Researcher: The target is a dual specificity phosphatase catalytic domain-containing protein from Neopterygii, possibly a single domain of it. The site spans strands, helices and adjoining loops.

Target: MGNGVNKVLPGLYLGNFKDARDREQLARHNITHILSIHDSAAPLLQEMTYLCIPAADLPTQNLTQYFKESISFMHESRLKGEGCLVHCTGHG

Starting nanobody: QVQLQESGGGLVQAGGSLRLSCVASGRTFSIFLTVWFRQAPGKERKFVAAILFDETGAAESVKGRFTISRDNAKNTVHLQMNSLKPEDTAVYYCHSIDLLRGKHYWGKGTQVTVSS

Backbone model:
Amino acid sequence: MGNGVNKVLPGLYLGNFKDARDREQLARHNITHILSIHDSAAPLLQEMTYLCIPAADLPTQNLTQYFKESISFMHESRLKGEGCLVHCTGHG
Amino acid sequence: QVQLQESGGGLVQAGGSLRLSCVASGRTFSIFLTVWFRQAPGKERKFVAAILFDETGAAESVKGRFTISRDNAKNTVHLQMNSLKPEDTAVYYCHSIDLLRGKHYWGKGTQVTVSS
């Protein structure tokens, strides 16, 4: 959104797919965790810790577990004083 | 299908207040990361404020003047804007991310104009 990542909460950043590939920007913000939410989510950068959530329809009981995992994942980096980037699907 | 609609913009004198609303039709907001952005003419969109559960954050330029909140019963997120300045003039956009389904939504925006 616009130019670069946006710090939306302490230790939590929101950005797009280009931001998720930008090693310099990720390092500048001490981002170590990437929460990737899209139908083809997969780890990209070797130095990052990923949680990849597919955007496909899932059984109802599994949706609650993914939500809990997402919250724990975002909290984990923030407890260490590190950053987590959230980005959602956009084609490409 | 979730749709977002912003309202509450308008023309206001410097020092005044406005309360923006972002209403979601469809699914509940309670698990969404919801963010207000603003865009002045010819400028990039800039972060304003965010809410996730009971945690809130705001850009340094609006801290202490703008407060974001959520009313889950009405499926609405509000942005209370106080002590408005001419530099707050922009189109304000609501952006929500459904963490359960990996989907995100944008509203069409609401104009806020602050005259000196």

Numbering is sequential, without an antibody scheme. Swaps are always in the binder.

Modeller: All structures and binding effects here are computed estimates that experiments would have to confirm.

Researcher: Binder Leu99 and Leu100 touch target Phe67, and Leu100 also meets Leu63. How would L99F/L100Y fare?

Modeller: Better, by prediction, so it becomes the working design. Phe99 reaches target Leu35, Ile37, Phe67, Ser70 and Met74, with a backbone hydrogen bond to Phe67, while Tyr100 adds Thr64. Filling a hydrophobic pocket probably helps, though neither swap is isolated.

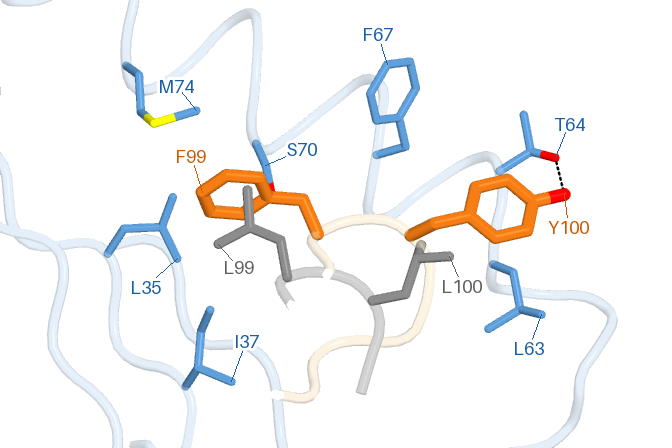
L99F/L100Y near target Leu35, Phe67 and Met74, with old side chains gray, new ones orange and target residues blue. The close-ups each come from a single predicted structure, whose polar contacts are dashed; only those that persist from model to model count as bonds in the text.

Researcher: Phe53 contacts target Phe67 and Ile71, Gly57 grazes Val8 and Leu9, and Tyr100 covers Leu63, Thr64 and Phe67. Predict complex formation with F53L/G57W/Y100G.

Modeller: It is predicted to be strongly disfavoured, with no reliable pose. Tryptophan may be too bulky to replace glycine here.

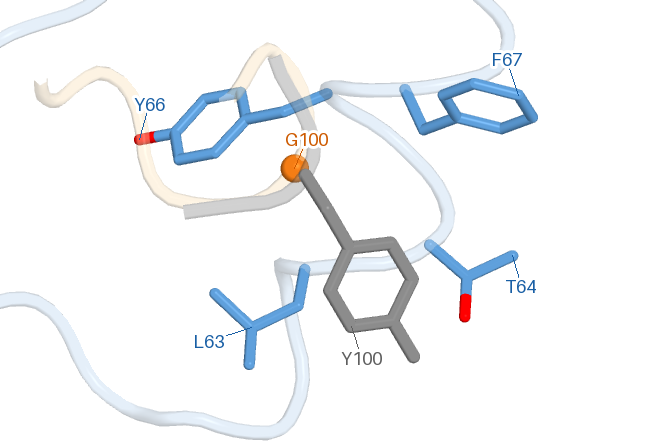
Y100G, laid onto the earlier pose, near target Leu63 and Phe67.

Researcher: What happens to affinity with G57I/K103G? Gly57 skims target Val8 and Leu9, and Lys103 forms a salt bridge with target Asp57.

Modeller: Predicted affinity falls sharply, and the binder's placement is uncertain. Crowding by isoleucine or the missing charge could be responsible.

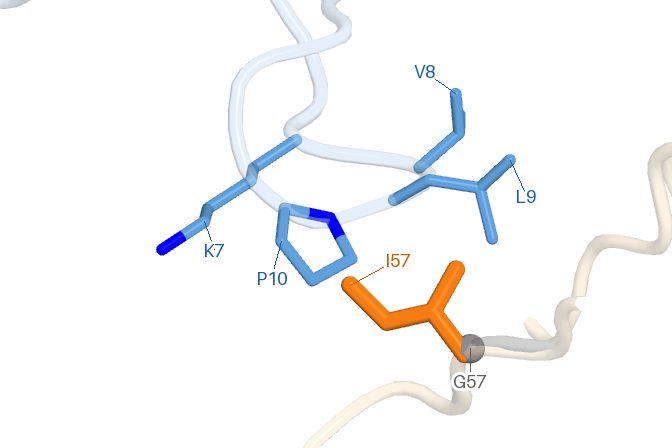
G57I, laid onto the earlier pose, near target Val8 and Leu9.

Researcher: Does I31V/G57W/Y100W/R101Y cost any binding? Ile31, Tyr100 and Arg101 share the target's Leu63/Phe67 patch, and Gly57 lies by Val8.

Modeller: Yes, a large loss is predicted. No dependable pose explains it, though bulk at binder position 57 is again a suspect.

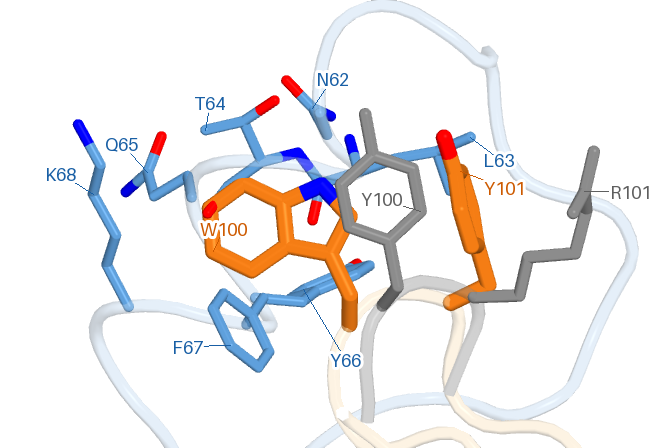
Y100W/R101Y, laid onto the earlier pose, near target Leu63 and Phe67.

Researcher: Thr56 brushes target Leu9, and Tyr100 rests on Leu63, Thr64 and Phe67. Report the expected outcome of T56W/Y100I.

Modeller: Binding is expected to be impaired. Trp56 still only brushes Leu9, and Ile100 trades Thr64 for Tyr66. The larger ring apparently buys no packing.

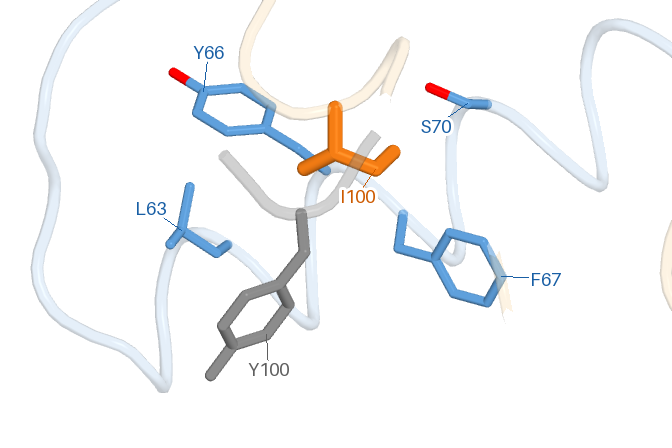
Y100I near target Leu63, Tyr66 and Phe67, with the old binder laid onto the new pose.

Researcher: Leu52 and Glu55 touch target Leu9, and Glu55 pairs with Arg78. True or false: L52I/E55L would cost binding.

Modeller: True, the predicted loss is large, with no trustworthy pose. Leucine cannot keep the salt bridge, a plausible cause, although isoleucine's branching may contribute.

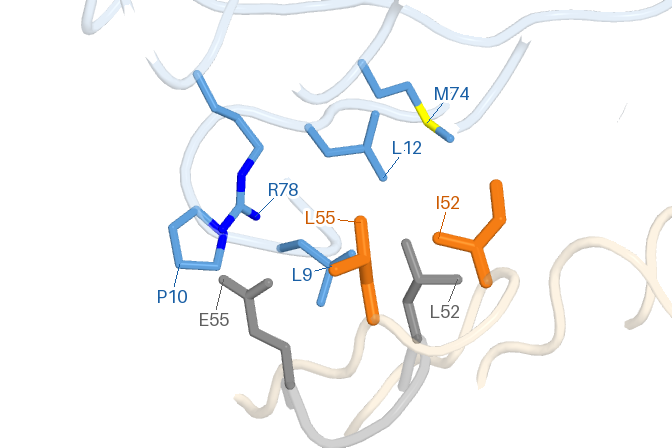
L52I/E55L near target Leu9 and Arg78.

Researcher: Phe99 fills the target's Leu35/Ile37 pocket, and Tyr100 lies against Leu63 and Phe67. How would F99K/Y100W fare?

Modeller: Far worse than the working design, by prediction. The pose is unresolved, but burying a charged lysine among hydrophobic side chains would probably be costly.

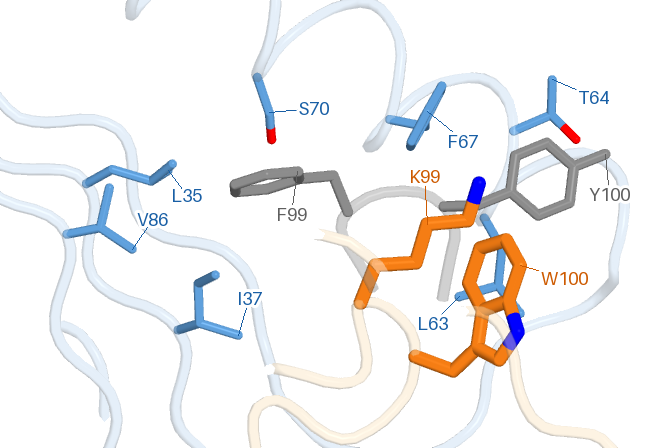
F99K/Y100W near target Leu35, Ile37 and Phe67.

Researcher: Predict complex formation with Y100N/H104L. Tyr100 touches target Leu63, Thr64 and Phe67; His104 touches Cys88 and hydrogen-bonds to the Thr89 and Gly90 backbone.

Modeller: It is predicted to be about unchanged, so the working design stays. Leu104 keeps only Cys88, and Phe99 stops packing against Phe67. Asn100 gains a hydrogen bond to the Phe67 backbone, perhaps compensating.

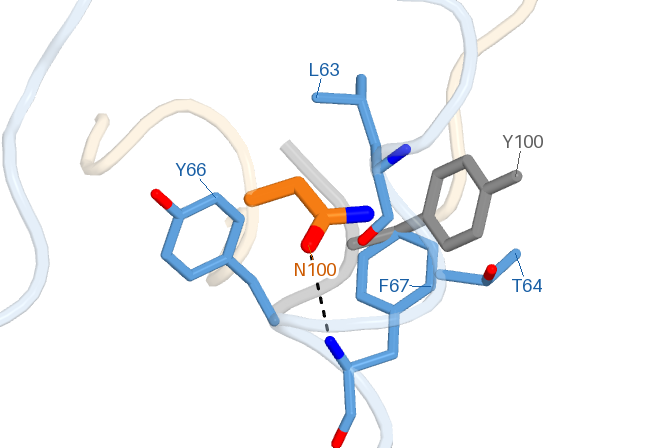
Y100N near target Leu63 and Phe67.

Researcher: Leu52 meets target Leu9, Ile97 meets Cys88, Phe99 occupies the pocket and Arg101 touches Leu63. What happens to affinity with L52M/I97S/F99Y/R101W?

Modeller: Computed affinity falls. The pose shifts, and although Met52 adds target Leu12 and Met74, Ser97 and Trp101 make little contact. Tyr99 leaves the pocket, touching Leu63 and Phe67, possibly because its hydroxyl resists burial.

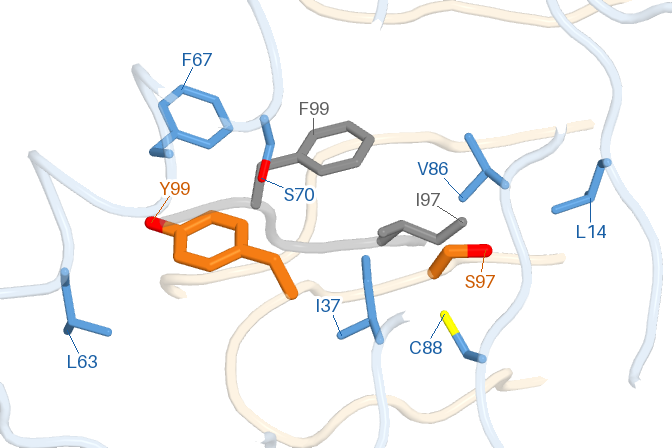
F99Y/I97S near target Ile37, Phe67 and Cys88.

Researcher: Does G57N/Y100G/H104D cost anything? Gly57 grazes target Val8 and Leu9, Tyr100 covers the Leu63/Phe67 patch, and His104 contacts Cys88 through Gly90.

Modeller: No, this mutant gains predicted binding and becomes the working design. Asn57 settles against Val8 and Leu9, Asp104 keeps Cys88 and the Gly90 hydrogen bond, and Gly100 makes scant contact. Added strand packing may help, and the tyrosine ring seems dispensable.

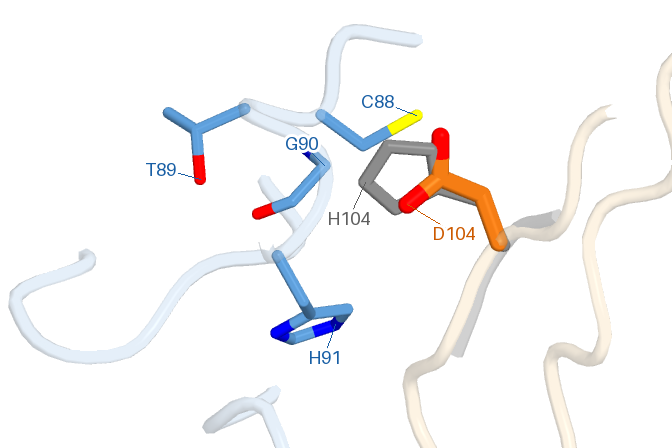
H104D near target Cys88, Thr89 and Gly90.

Researcher: Leu52 leans on target Leu9, which Thr56 just reaches. Report the expected outcome of L52Q/T56L.

Modeller: Expected binding is comparable, and neither swap is kept. Gln52 lightly touches target Leu9, Leu12, Ile71 and Met74, while Leu56 remains peripheral, suggesting some tolerance at this edge.

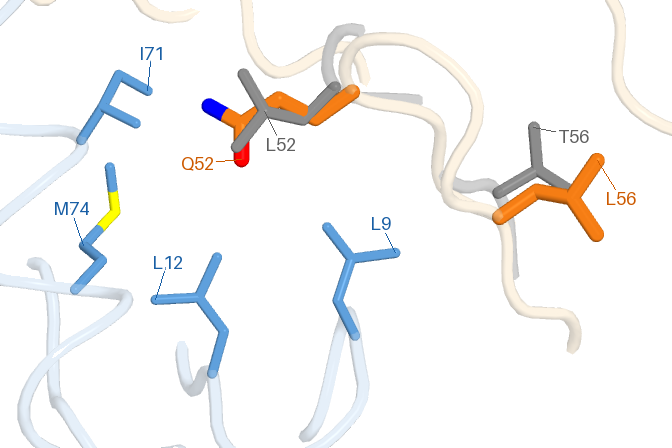
L52Q/T56L near target Leu9, Ile71 and Met74.

Researcher: Leu33 skims target Val8 and Leu12, Phe53 contacts Phe67 and Ile71, Thr56 grazes Leu9, and Asn57 meets Val8 and Leu9. True or false: L33H/F53I/T56F/N57E would cost binding.

Modeller: True, much of the modelled binding goes, and no clear pose emerges. Histidine and glutamate may suit the hydrophobic strand poorly, but the swaps cannot be separated.

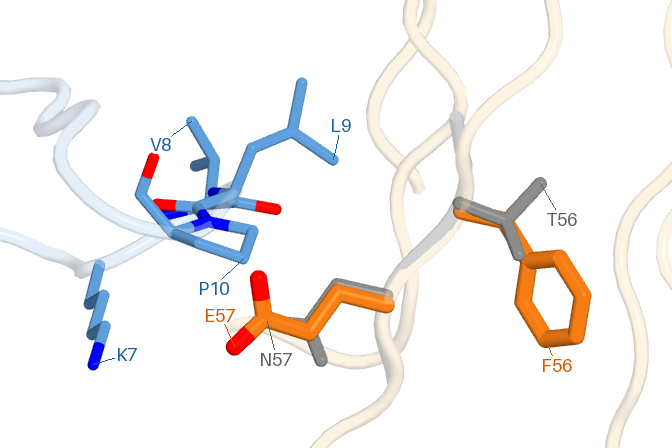
N57E/T56F, laid onto the earlier pose, near target Val8 and Leu9.

Researcher: Ile31 touches target Phe67, Arg101 touches Leu63, and Lys103 contacts Ala56 and pairs with Asp57. How would I31N/R101Y/K103R fare?

Modeller: It is predicted to be on par with the working design, which stays. Asn31 and Tyr101 keep those partners, perhaps explaining the tie, although Arg103 makes no salt bridge here.

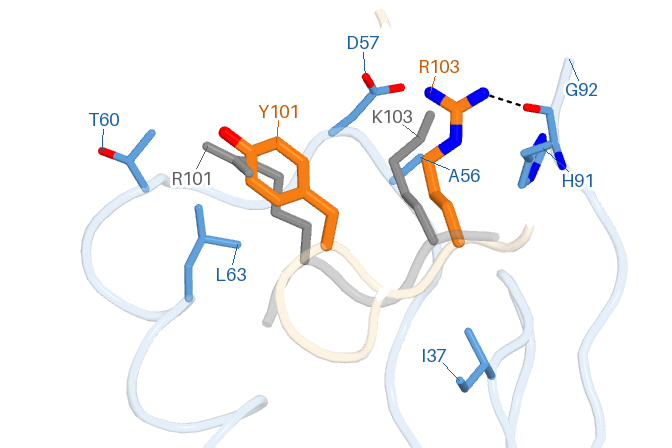
R101Y/K103R near target Asp57 and Leu63.

Researcher: Predict complex formation with F53W/G100F/K103M. Phe53 lies against target Phe67 and Ile71, Gly100 skims the Leu63/Phe67 patch, and Lys103 pairs with Asp57.

Modeller: It is predicted to be disfavoured. Trp53 keeps both partners, Phe100 covers target Leu63, Thr64 and Phe67, and Met103 moves to His91. The extra packing may not repay the lost charge.

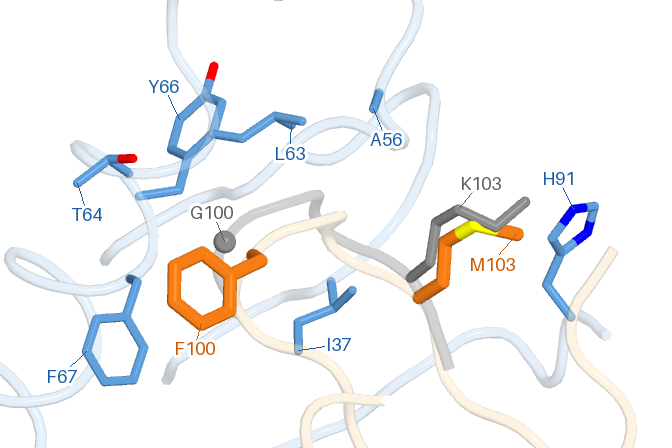
G100F/K103M near target Leu63, Phe67 and His91.

Researcher: Val35 and Ala50 sit against target Val8, Gly100 grazes Phe67, and Lys103 bridges to Asp57. What happens to affinity with V35R/A50F/G100E/K103Y?

Modeller: Predicted affinity drops steeply. Without a credible pose the cause is uncertain, but arginine and phenylalanine could crowd Val8.

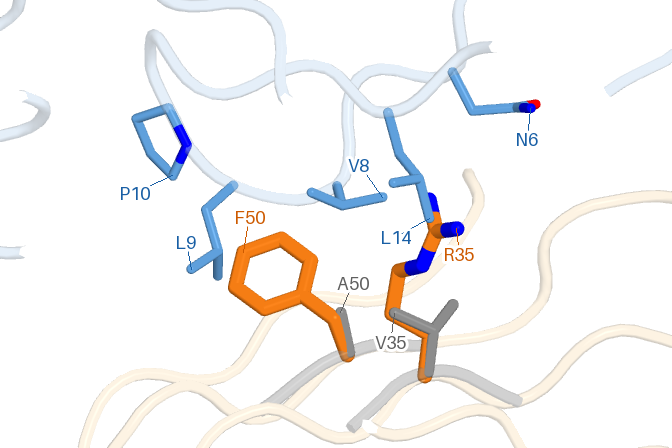
V35R/A50F, laid onto the earlier pose, near target Val8 and Leu14.

Researcher: Does I31L/E55Y/R101S cost any binding? Ile31 contacts target Phe67, Glu55 meets Leu9 and pairs with Arg78, and Arg101 touches Leu63.

Modeller: Yes, the computed loss is large. In a shifted pose, Leu31 has no stable contact, Tyr55 meets target Ile71 and Ser101 scarcely reaches Ala55. Framework packing also thins. The missing Arg78 salt bridge may have helped orient the binder.

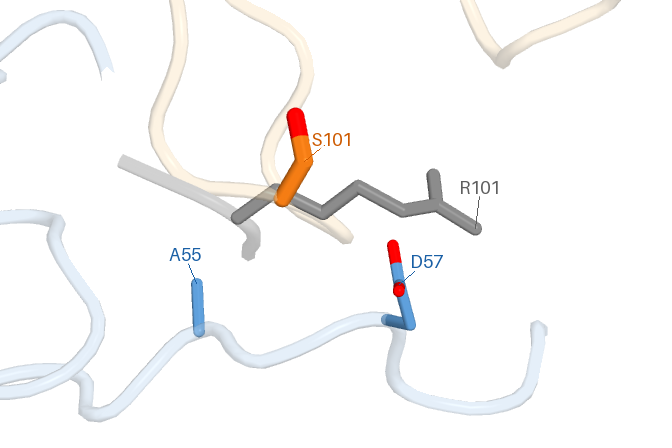
R101S near target Ala55 and Asp57, with the old binder laid onto the new pose.

Researcher: Ile31 touches target Phe67, Phe32 has no consistent partner, Phe53 meets Phe67 and Ile71, and Lys103 contacts Ala56 and Asp57. Report the expected outcome of I31D/F32N/F53L/K103R.

Modeller: Binding is expected to improve, making this the working design. Asp31 retains Phe67, Asn32 stays free, Leu53 loosens, and Arg103 forms the Asp57 salt bridge. Binder Leu52 gains target Met74, which may help, but the contacts do not clearly explain the gain.

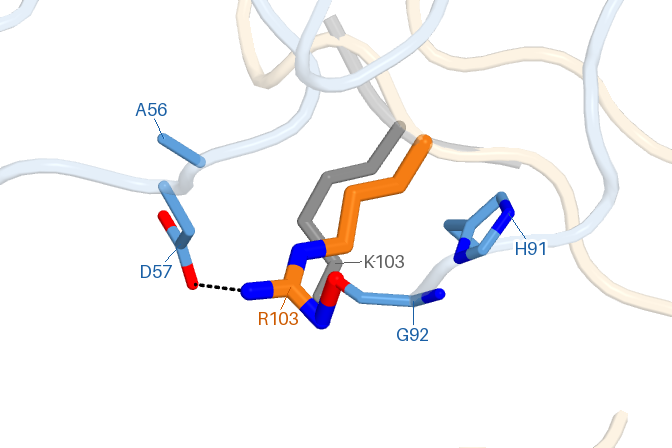
K103R near target Ala56 and Asp57.

Researcher: Which design is best overall?

Modeller: That mutant, predicted to be far better than the start. It carries I31D/F32N/F53L/G57N/L99F/L100G/K103R/H104D.

Final sequence: QVQLQESGGGLVQAGGSLRLSCVASGRTFSDNLTVWFRQAPGKERKFVAAILLDETNAAESVKGRFTISRDNAKNTVHLQMNSLKPEDTAVYYCHSIDFGRGRDYWGKGTQVTVSS

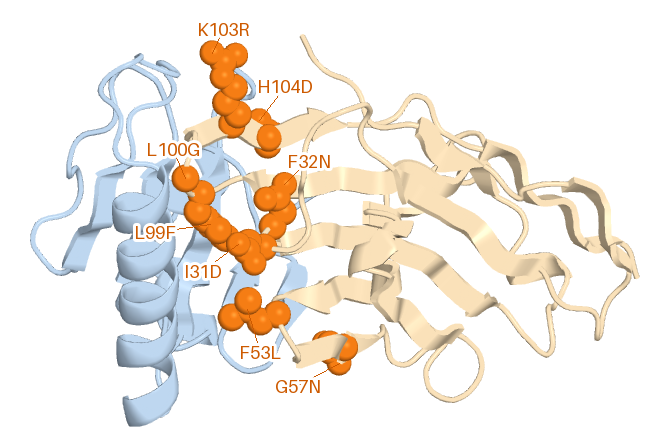
The final complex, with the target pale blue, the binder pale orange and side chains that differ from the start as orange spheres.

Researcher: What does this target want from a binder?

Modeller: The predictions favour a hydrophobic centre, with binder Phe99 among target Leu35, Ile37, Met74 and Val86. Binder Phe37, Phe47, Leu52 and Ile97 extend that packing, while compact Val35, Ala50 and Asn57 surround target Val8, Asn57 hydrogen-bonding to its backbone. Around this they favour complementary charges: binder Glu55 for target Arg78, and binder Arg101 and Arg103 for target Asp57. Binder position 100 needs no large side chain.

Because the swaps came in groups, individual preferences are inferences. Still, the predictions argue against a charge or hydroxyl at binder position 99, bulk at 35, 50 or 57, and removing the acid at 55 or the base at 103.